A nanobody against the crossover junction endodeoxyribonuclease RusA

The nanobody covers a patch of RusA made up of a beta strand, the acidic loop that leads into it, and some helical surface alongside. The patch offers exposed backbone, hydrophobic side chains and charges of both signs. RusA is an enzyme that resolves Holliday junctions in DNA.

Target sequence: MIHLTLPYPPTVNHYWGTAGKRRYIKPDGIKFRNAVVAIVLQNKADKKLSERVMVDIKAYMPDRRKRDLDNINKAIFDALIHSGVILDDEQIDVLHSERKEVIKGGRIELSISKLGA

Starting nanobody sequence: QVQLQQSGGGLVQAGGSLRLSCAASGRTSDLKVIGWFRQAPGKEREFVGGIRWRRGITTYADSVRGRFTISRDDAKATVYLQMNSLKPEDTAVYYCATSPRGYIMLRYEDYDIWGQGTQVTVSS

Backbone model:
């Protein structure tokens, strides 16, 4: 089981941009990715898991606005792949995503466990 | 859009079995996941189990593991919940649900489309 505490991700509109049919990562997305890489290396969590996994996300919200958890999950999965925790988001079969209380700046508590172990 | 029609259910004695059906119609090529939930009076909907269509992967809540089995019929776009060794605490309205997201999600709030519900009553 892998446990990580991550910063709250930027919104999808501040993470990804489009130019015609092409997608690119915006500066806030790069900043988030780099922060996650540092946390993953610090925790020695770059395991390159190839197994099927369950992901558990506790999202401590930065404010009381309605926010789409699906969008923050996409940013988190992108960063997990980029940092080498998992290889592909198609490995994720089971997802538990939960809104927690508001805290200043927000925070993500993440757990990854192998299925069938 | 996808619509879900449930059937099955009813009254059964403890130790008995029932099979619930959840038939999808409409744009069934978009079907990626079916979750099963149940709601007892005065309680929130709780996860029972789910199936991911791509590989037929199933998962179950601890309270039903080993007693309930989820299967599918691809040709009929139908999911079945086989409930064996039923207990009075399994008494609830059972719902199937789906989402455009391709994961089995444990929270009922994460599902967009719901079946109409089927009463299951287990007497002692």
């Amino acid at each position: 089981m892998i446990h990580l505490t991550l910063p709250y991700p930027p919104t999808v509109n501040h993470y990804w941009g489009t130019a015609g049919k092409r997608r690119y990562i915006k500066p806030d997305g790069i900043k988030f990715r780099n922060a996650v890489v540092a946390i993953v290396l610090q925790n020695k969590a770059d395991k390159k898991l190839s197994e099927r996994v369950m992901v558990d996300i506790k999202a401590y919200m930065p404010d009381r606005r309605k926010r789409d958890l699906d969008n923050i999950n996409k940013a988190i999965f992108d960063a997990l792949i980029h940092s080498g925790v998992i290889l592909d988001d198609e490995q994720i079969d089971v997802l538990h995503s939960e809104r927690k209380e508001v805290i200043k700046g927000g925070r993500i508590e993440l757990s990854i466990s192998k299925l069938g172990a | 859009q996808v619509q879900l029609q449930q059937s099955g259910g009813g009254l059964v004695q403890a130790g008995g079995s029932l099979r619930l059906s959840c038939a999808a119609s409409g744009r069934t090529s978009d079907l990626k996941v079916i979750g099963w939930f149940r709601q007892a009076p005065g309680k929130e909907r709780e996860f029972v189990g789910g199936i991911r269509w791509r590989r037929g992967i199933t998962t179950y809540a601890d309270s039903v593991r080993g007693r309930f089995t989820i299967s599918r019929d691809d040709a009929k776009a139908t999911v079945y919940l086989q409930m064996n060794s039923l207990k009075p605490e399994d008494t609830a309205v059972y719902y199937c649900a789906t989402s455009p997201r391709g994961y089995i999600m444990l929270r009922y709030e994460d599902y967009d489309i719901w079946g109409q519900g089927t009463q299951v009553t287990v007497s002692s």

Residues are numbered sequentially along each chain, so the nanobody's numbers do not follow an antibody scheme. All structures and outcomes here are predictions from a structural model, plausible but not verified by experiment.

In the starting complex, the binder's CDR3 runs along the target strand. Binder Ile104 makes backbone hydrogen bonds with target Asp93 and Leu95, and binder Leu106 continues the pairing with Leu95. On either side, binder Tyr103 lies against target Phe77, Ile92 and Leu95, and binder Arg107 reaches along target His96, Ser97 and Glu98. From CDR2, binder Arg52 forms a salt bridge with target Asp93, while binder Ile57 and Thr59 rest on target Asp93 and Val94, respectively. The target has an Arg52 of its own, close to the binder's Arg52 and Arg55. Each design is made from the incumbent, the best sequence so far, and compared with it.

The first design, R101A in CDR3, ranks level with the starting sequence, which remains the incumbent. Binder Arg101 leans on target Asp70, whereas alanine makes no lasting contact with the target. That packing appears to be worth little in this background.

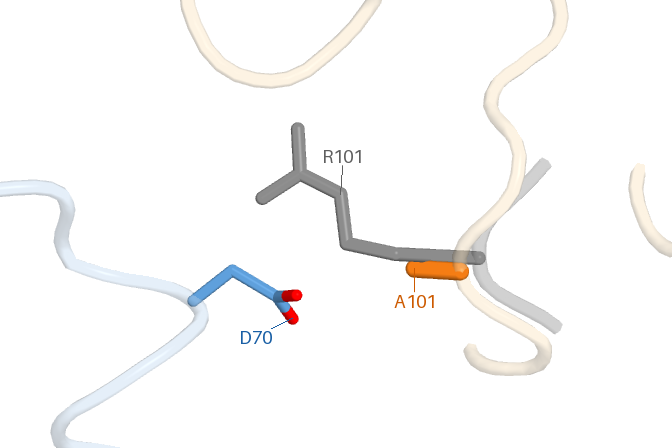
Close-up of R101A, with the old side chain in gray, the new one in orange and target Asp70 in blue. Only one of the repeated predictions is pictured each time, with dashes for its possible hydrogen bonds; the text goes by what most predictions agree on, which may be fewer bonds.

R54I in CDR2 brings neither a predicted gain nor a loss, and is not kept. Arginine and isoleucine both only graze target Glu90. Their indifference to charge and shape suggests that the position lies at the margin of the interface.

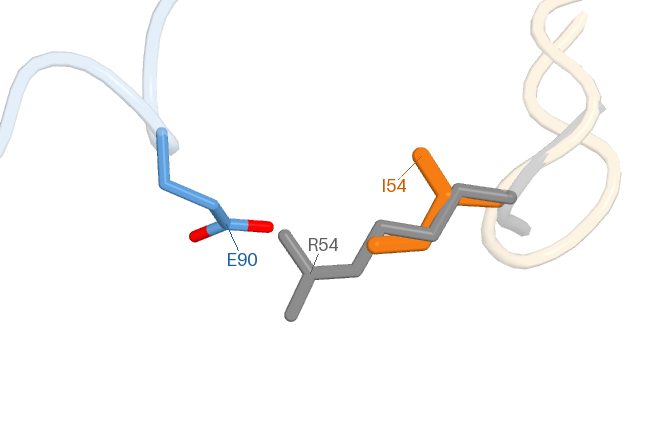
Close-up of R54I beside target Glu90.

With R107Y, the design again performs about as well as the incumbent in silico, so Arg107 stays. The arginine lies along target His96, Ser97 and Glu98 and donates a hydrogen bond to the Ser97 backbone, while tyrosine merely brushes His96. A side chain can look well engaged in a structure and still be replaceable at little predicted cost.

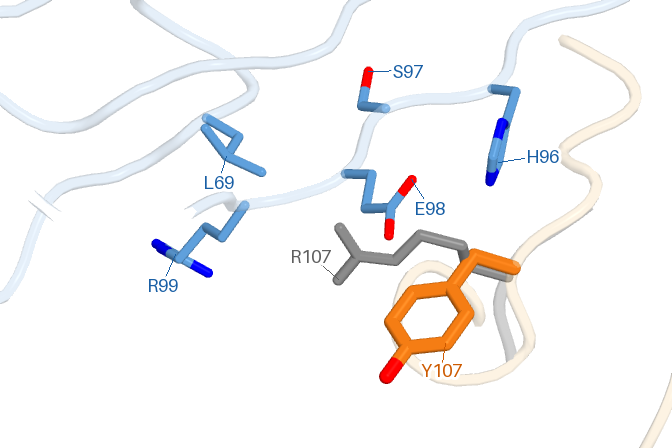
R107Y, shown with target Leu69, His96, Ser97, Glu98 and Arg99.

L106N produces a large predicted gain and becomes the incumbent. Binder Leu106 sits against target Val94 and His96. Asparagine gives up the Val94 contact, keeps the His96 contact and the backbone pairing with target Leu95, and adds a hydrogen bond to the backbone of target Ser97. A short amide is well suited to bonding with an exposed strand, and it plausibly extends the pairing that the main chain begins.

The neighbors adjust too, and may share in the effect. Binder Arg107 leaves target His96 and gives up its own bond to Ser97, gaining contact with target Leu69. Binder Tyr103 picks up target Asp93, binder Arg55 comes to rest against target Arg52, and binder Arg52 loses its hydrogen bond to the backbone of target Ile92.

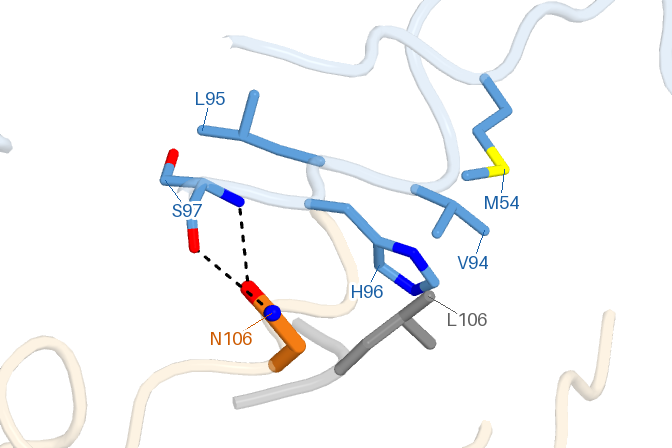
L106N, shown with target Met54 and the strand from Val94 to Ser97.

Y103R ranks far worse than the new incumbent and is set aside. Binder Tyr103 lies against target Phe77, Asp93 and Leu95, a partly hydrophobic surface that suits an aromatic ring. With arginine, the nanobody cannot be placed on the target with any confidence, so there are no new contacts to interpret. Loss of the ring's packing or an awkwardly placed charge could be responsible in this background, but both are conjecture.

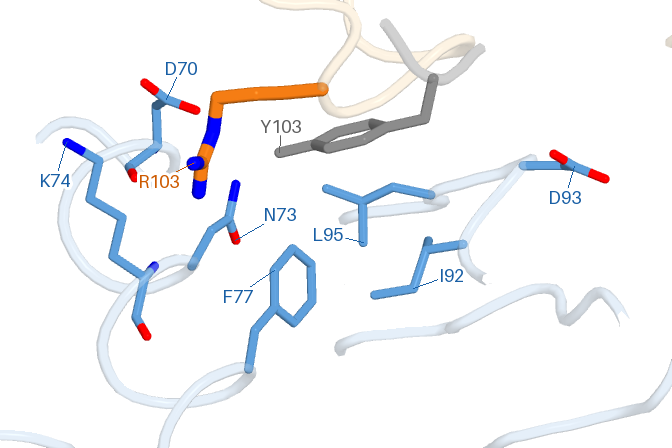
Y103R laid onto the earlier design's pose, among target residues including Phe77, Ile92, Asp93 and Leu95.

R52I outperforms the incumbent in silico and is carried forward with L106N. Binder Arg52 makes salt bridges with target Glu90 and Asp93 and a hydrogen bond to the Glu90 backbone, but it also sits near the positive charge of target Arg52. Isoleucine keeps only the packing against Asp93, and binder Arg55 takes over the salt bridge to that residue. Contacts from binder Ile57 to target Asp93 and from binder Ile104 to target Val94 fade. A reasonable inference is that thinning a cluster of positive charges is worth more than the polar bonds surrendered.

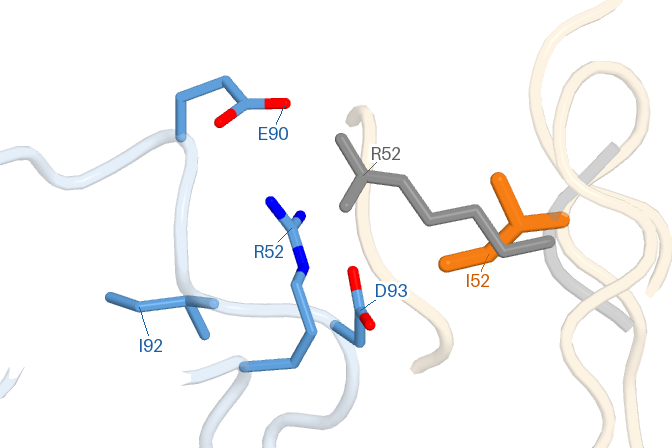
The binder's R52I substitution, with target Arg52, Glu90, Ile92 and Asp93.

Changing the same position again, I52S, leaves the ranking essentially unchanged, and Ile52 is retained. Serine has no steady contact with the target, so the isoleucine's packing on target Asp93 seems dispensable. This supports the idea that the earlier gain comes mainly from removing the arginine.

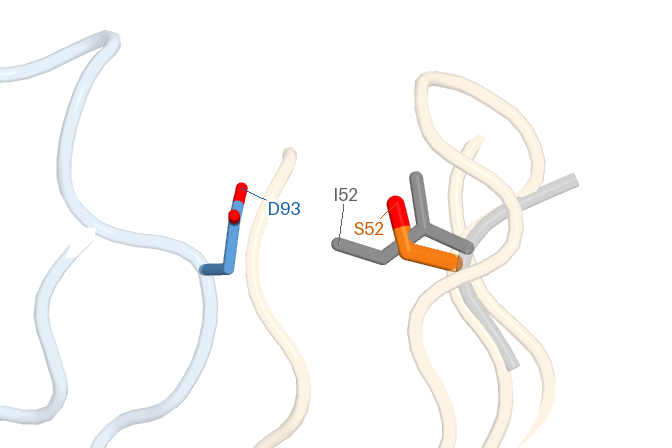
Close-up of I52S beside target Asp93.

The reversion N106L is predicted to destabilize the complex, and Asn106 stays. Leucine recovers its contact with target Val94 but cannot make the side-chain hydrogen bond to target Ser97. Binder Asp110 also moves away from the like charge of target Asp70, which is evidently not enough to compensate. The preference for asparagine thus holds with either arginine or isoleucine at binder position 52.

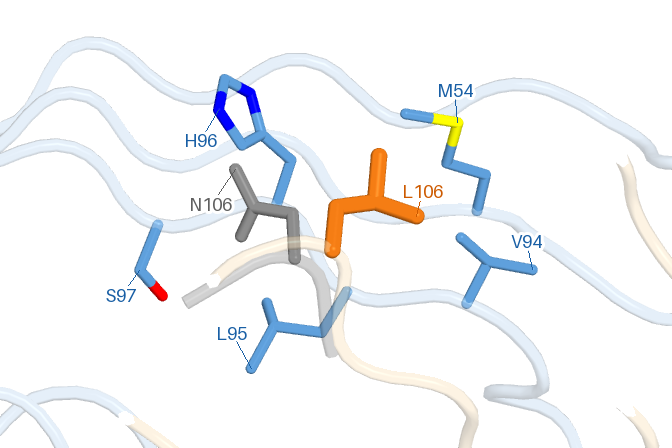
N106L, shown with target Met54, Val94, Leu95, His96 and Ser97.

The paired substitution I57K/Y103R is superior by the score, and both changes enter the incumbent. In CDR2, Ile57 only skims target Asp93, whereas the longer lysine reaches target Leu115 near the end of the chain. In CDR3, Arg103 loses the tyrosine's contact with target Phe77, still lies against Ile92, Asp93 and Leu95, and adds hydrogen bonds to the backbone of target Asp89 and Ile92. Arginine can do both jobs, packing with its aliphatic stem while its guanidinium group donates to loop carbonyls. Binder Asp110 also ceases to sit near target Asp68.

Y103R gives a large predicted loss in the earlier background, which differs from this one by R52I and I57K. Perhaps removing binder Arg52 leaves the target's acidic loop free to accept another arginine, or perhaps Lys57 supplies the gain. No design separates these possibilities, so the credit belongs to the pair.

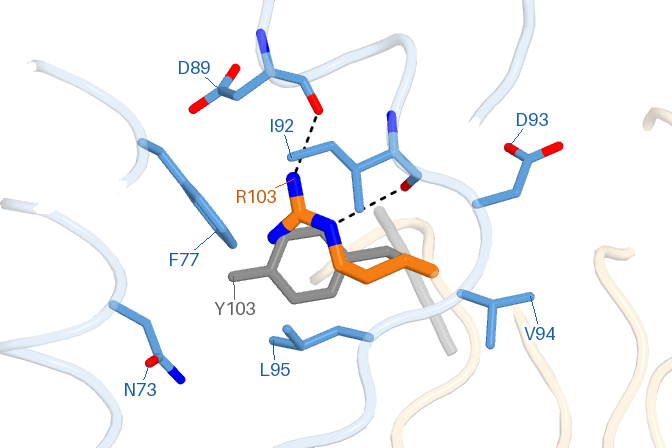
Y103R, shown with target residues including Phe77, Asp89, Ile92, Asp93 and Leu95.

A large predicted loss follows from N106K, which is dropped. The incumbent's Asn106 pairs with target Leu95, touches His96 and bonds to the Ser97 backbone, but the lysine variant has no reliable docked arrangement to compare with it. Lysine can also donate hydrogen bonds, so its greater length or its charge may be what this site fails to accommodate.

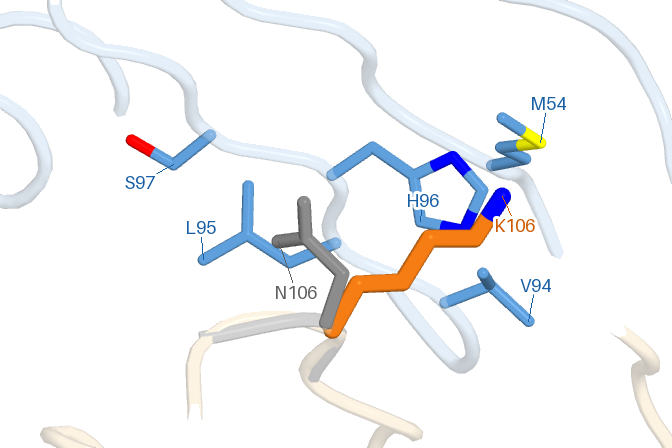
N106K laid onto the earlier design's pose, with target Met54 and Val94 through Ser97.

R55T/M105I underperforms the incumbent by a wide margin in silico, and neither substitution is kept. Threonine at binder position 55 falls out of steady contact, removing the salt bridge with target Asp93 along with the close approach to target Arg52. Isoleucine at 105 rests on target Leu95 as methionine does, although binder Arg103 loses its contact with that leucine. The missing salt bridge is a tempting explanation, but a beta-branched residue could also disturb CDR3, and the two effects cannot be told apart.

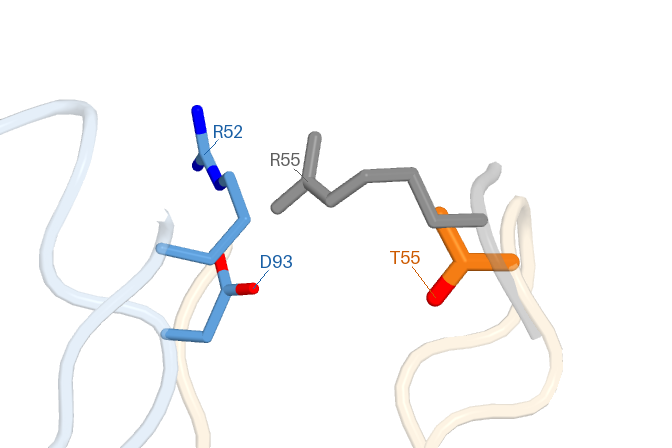
R55T, shown with target Arg52 and Asp93.

N106L, now made in the incumbent that carries Lys57 and Arg103, ranks worse once more and is rejected. The local exchange is the same, with packing on target Val94 replacing the hydrogen bond to target Ser97. Binder Lys57 also slips off target Leu115, and binder Asp110 again moves away from target Asp70.

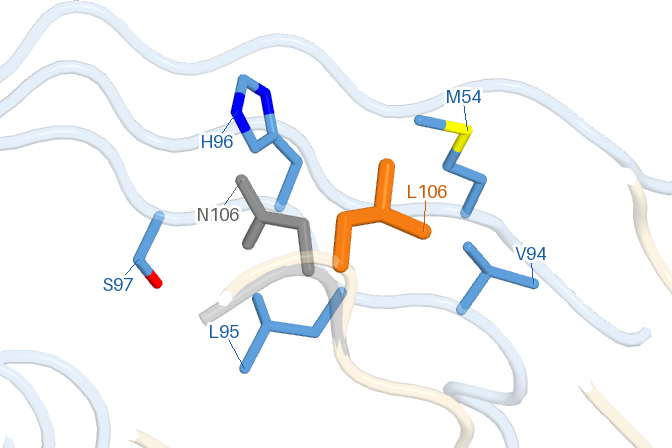
Close-up of N106L against target Met54 and the Val94 to Ser97 strand.

N106V is inferior by the score, leaving asparagine in place. Valine preserves the backbone pairing with target Leu95 and the contact with His96, but has no polar group to offer Ser97. Binder Arg107 loses its contacts with target Leu69 and Ser97. A new salt bridge from binder Arg54 to target Glu90 and a hydrogen bond from binder Lys57 to the backbone of target Gly116 do not make up the difference. Since a smaller hydrophobic residue also falls short, asparagine's advantage probably lies in its amide more than its size.

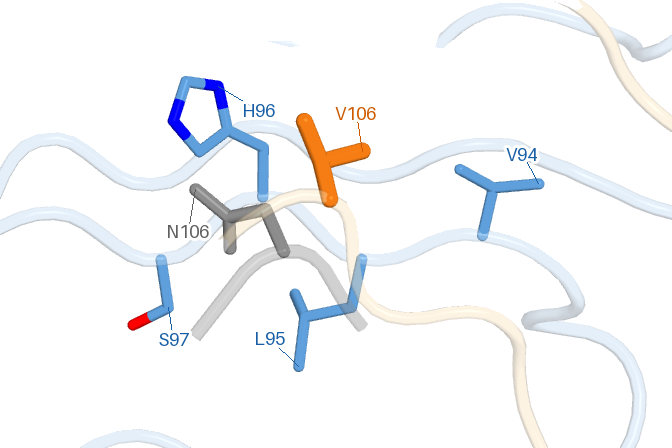
N106V, shown with target Val94, Leu95, His96 and Ser97.

M105G gives a predicted loss and is not adopted. Binder Met105 lies against target Leu95, which glycine hardly reaches. Binder Arg103 also shifts, meeting target Phe77 and losing its hydrogen bonds to the backbone of target Asp89 and Ile92. Methionine may therefore help both by packing and by holding CDR3 in a shape that flexible glycine does not maintain.

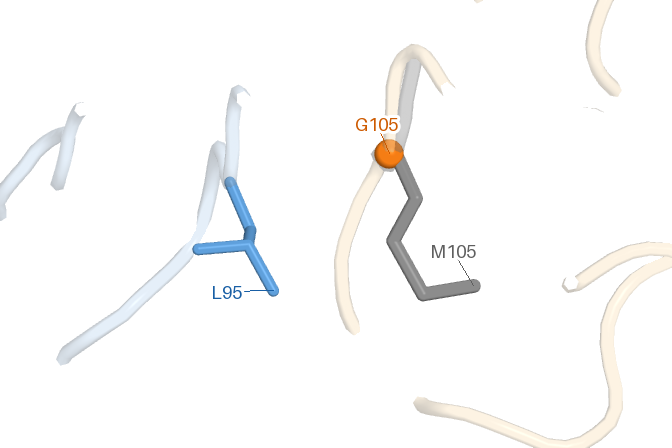
Close-up of M105G beside target Leu95.

R101K makes no appreciable difference to the ranking, and the incumbent keeps Arg101. In this background, both arginine and lysine form a salt bridge with target Asp70, so either positive side chain appears to serve.

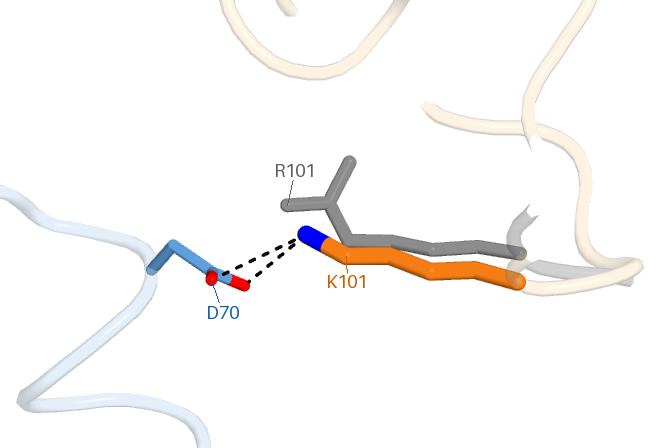
Close-up of R101K beside target Asp70.

The best design overall is R52I/I57K/Y103R/L106N. It ranks far better than the starting nanobody, and its interface is predicted with confidence.

Final nanobody sequence: QVQLQQSGGGLVQAGGSLRLSCAASGRTSDLKVIGWFRQAPGKEREFVGGIIWRRGKTTYADSVRGRFTISRDDAKATVYLQMNSLKPEDTAVYYCATSPRGRIMNRYEDYDIWGQGTQVTVSS

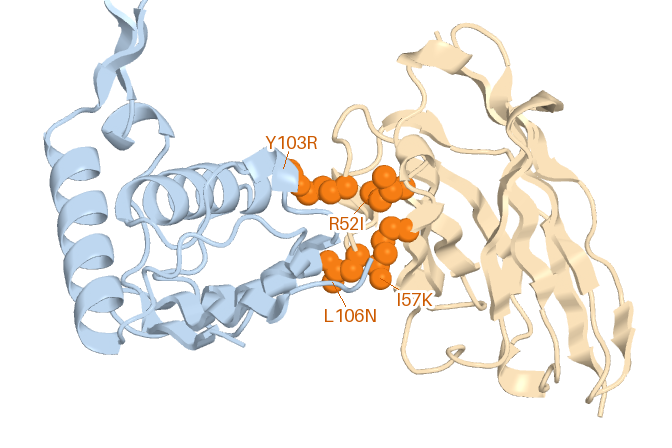
The whole final complex, with RusA in pale blue, the nanobody in pale orange and the side chains that differ from the start as orange spheres.

The predictions favor a binder whose CDR3 pairs with the target's exposed strand, through the backbone of binder positions 104 and 106 to target Asp93 and Leu95. The clearest side-chain preference is asparagine at 106, which reaches the backbone of target Ser97. Methionine at 105 supplies packing against target Leu95. Arginine at 103 bonds to the loop backbone at target Asp89 and Ile92, but is supported only in company with binder Ile52 and Lys57.

In CDR2, the favored arrangement has an uncharged residue such as isoleucine or serine at 52, Arg55 paired with target Asp93, Lys57 against target Leu115 and Thr59 on target Val94, though the individual worth of those last three is untested. Binder positions 54, 101 and 107 tolerate the substitutions tried. The predictions argue against leucine, valine and especially lysine at 106, glycine at 105, the R55T/M105I combination, and arginine at binder position 52, where it sits close to the target's own Arg52.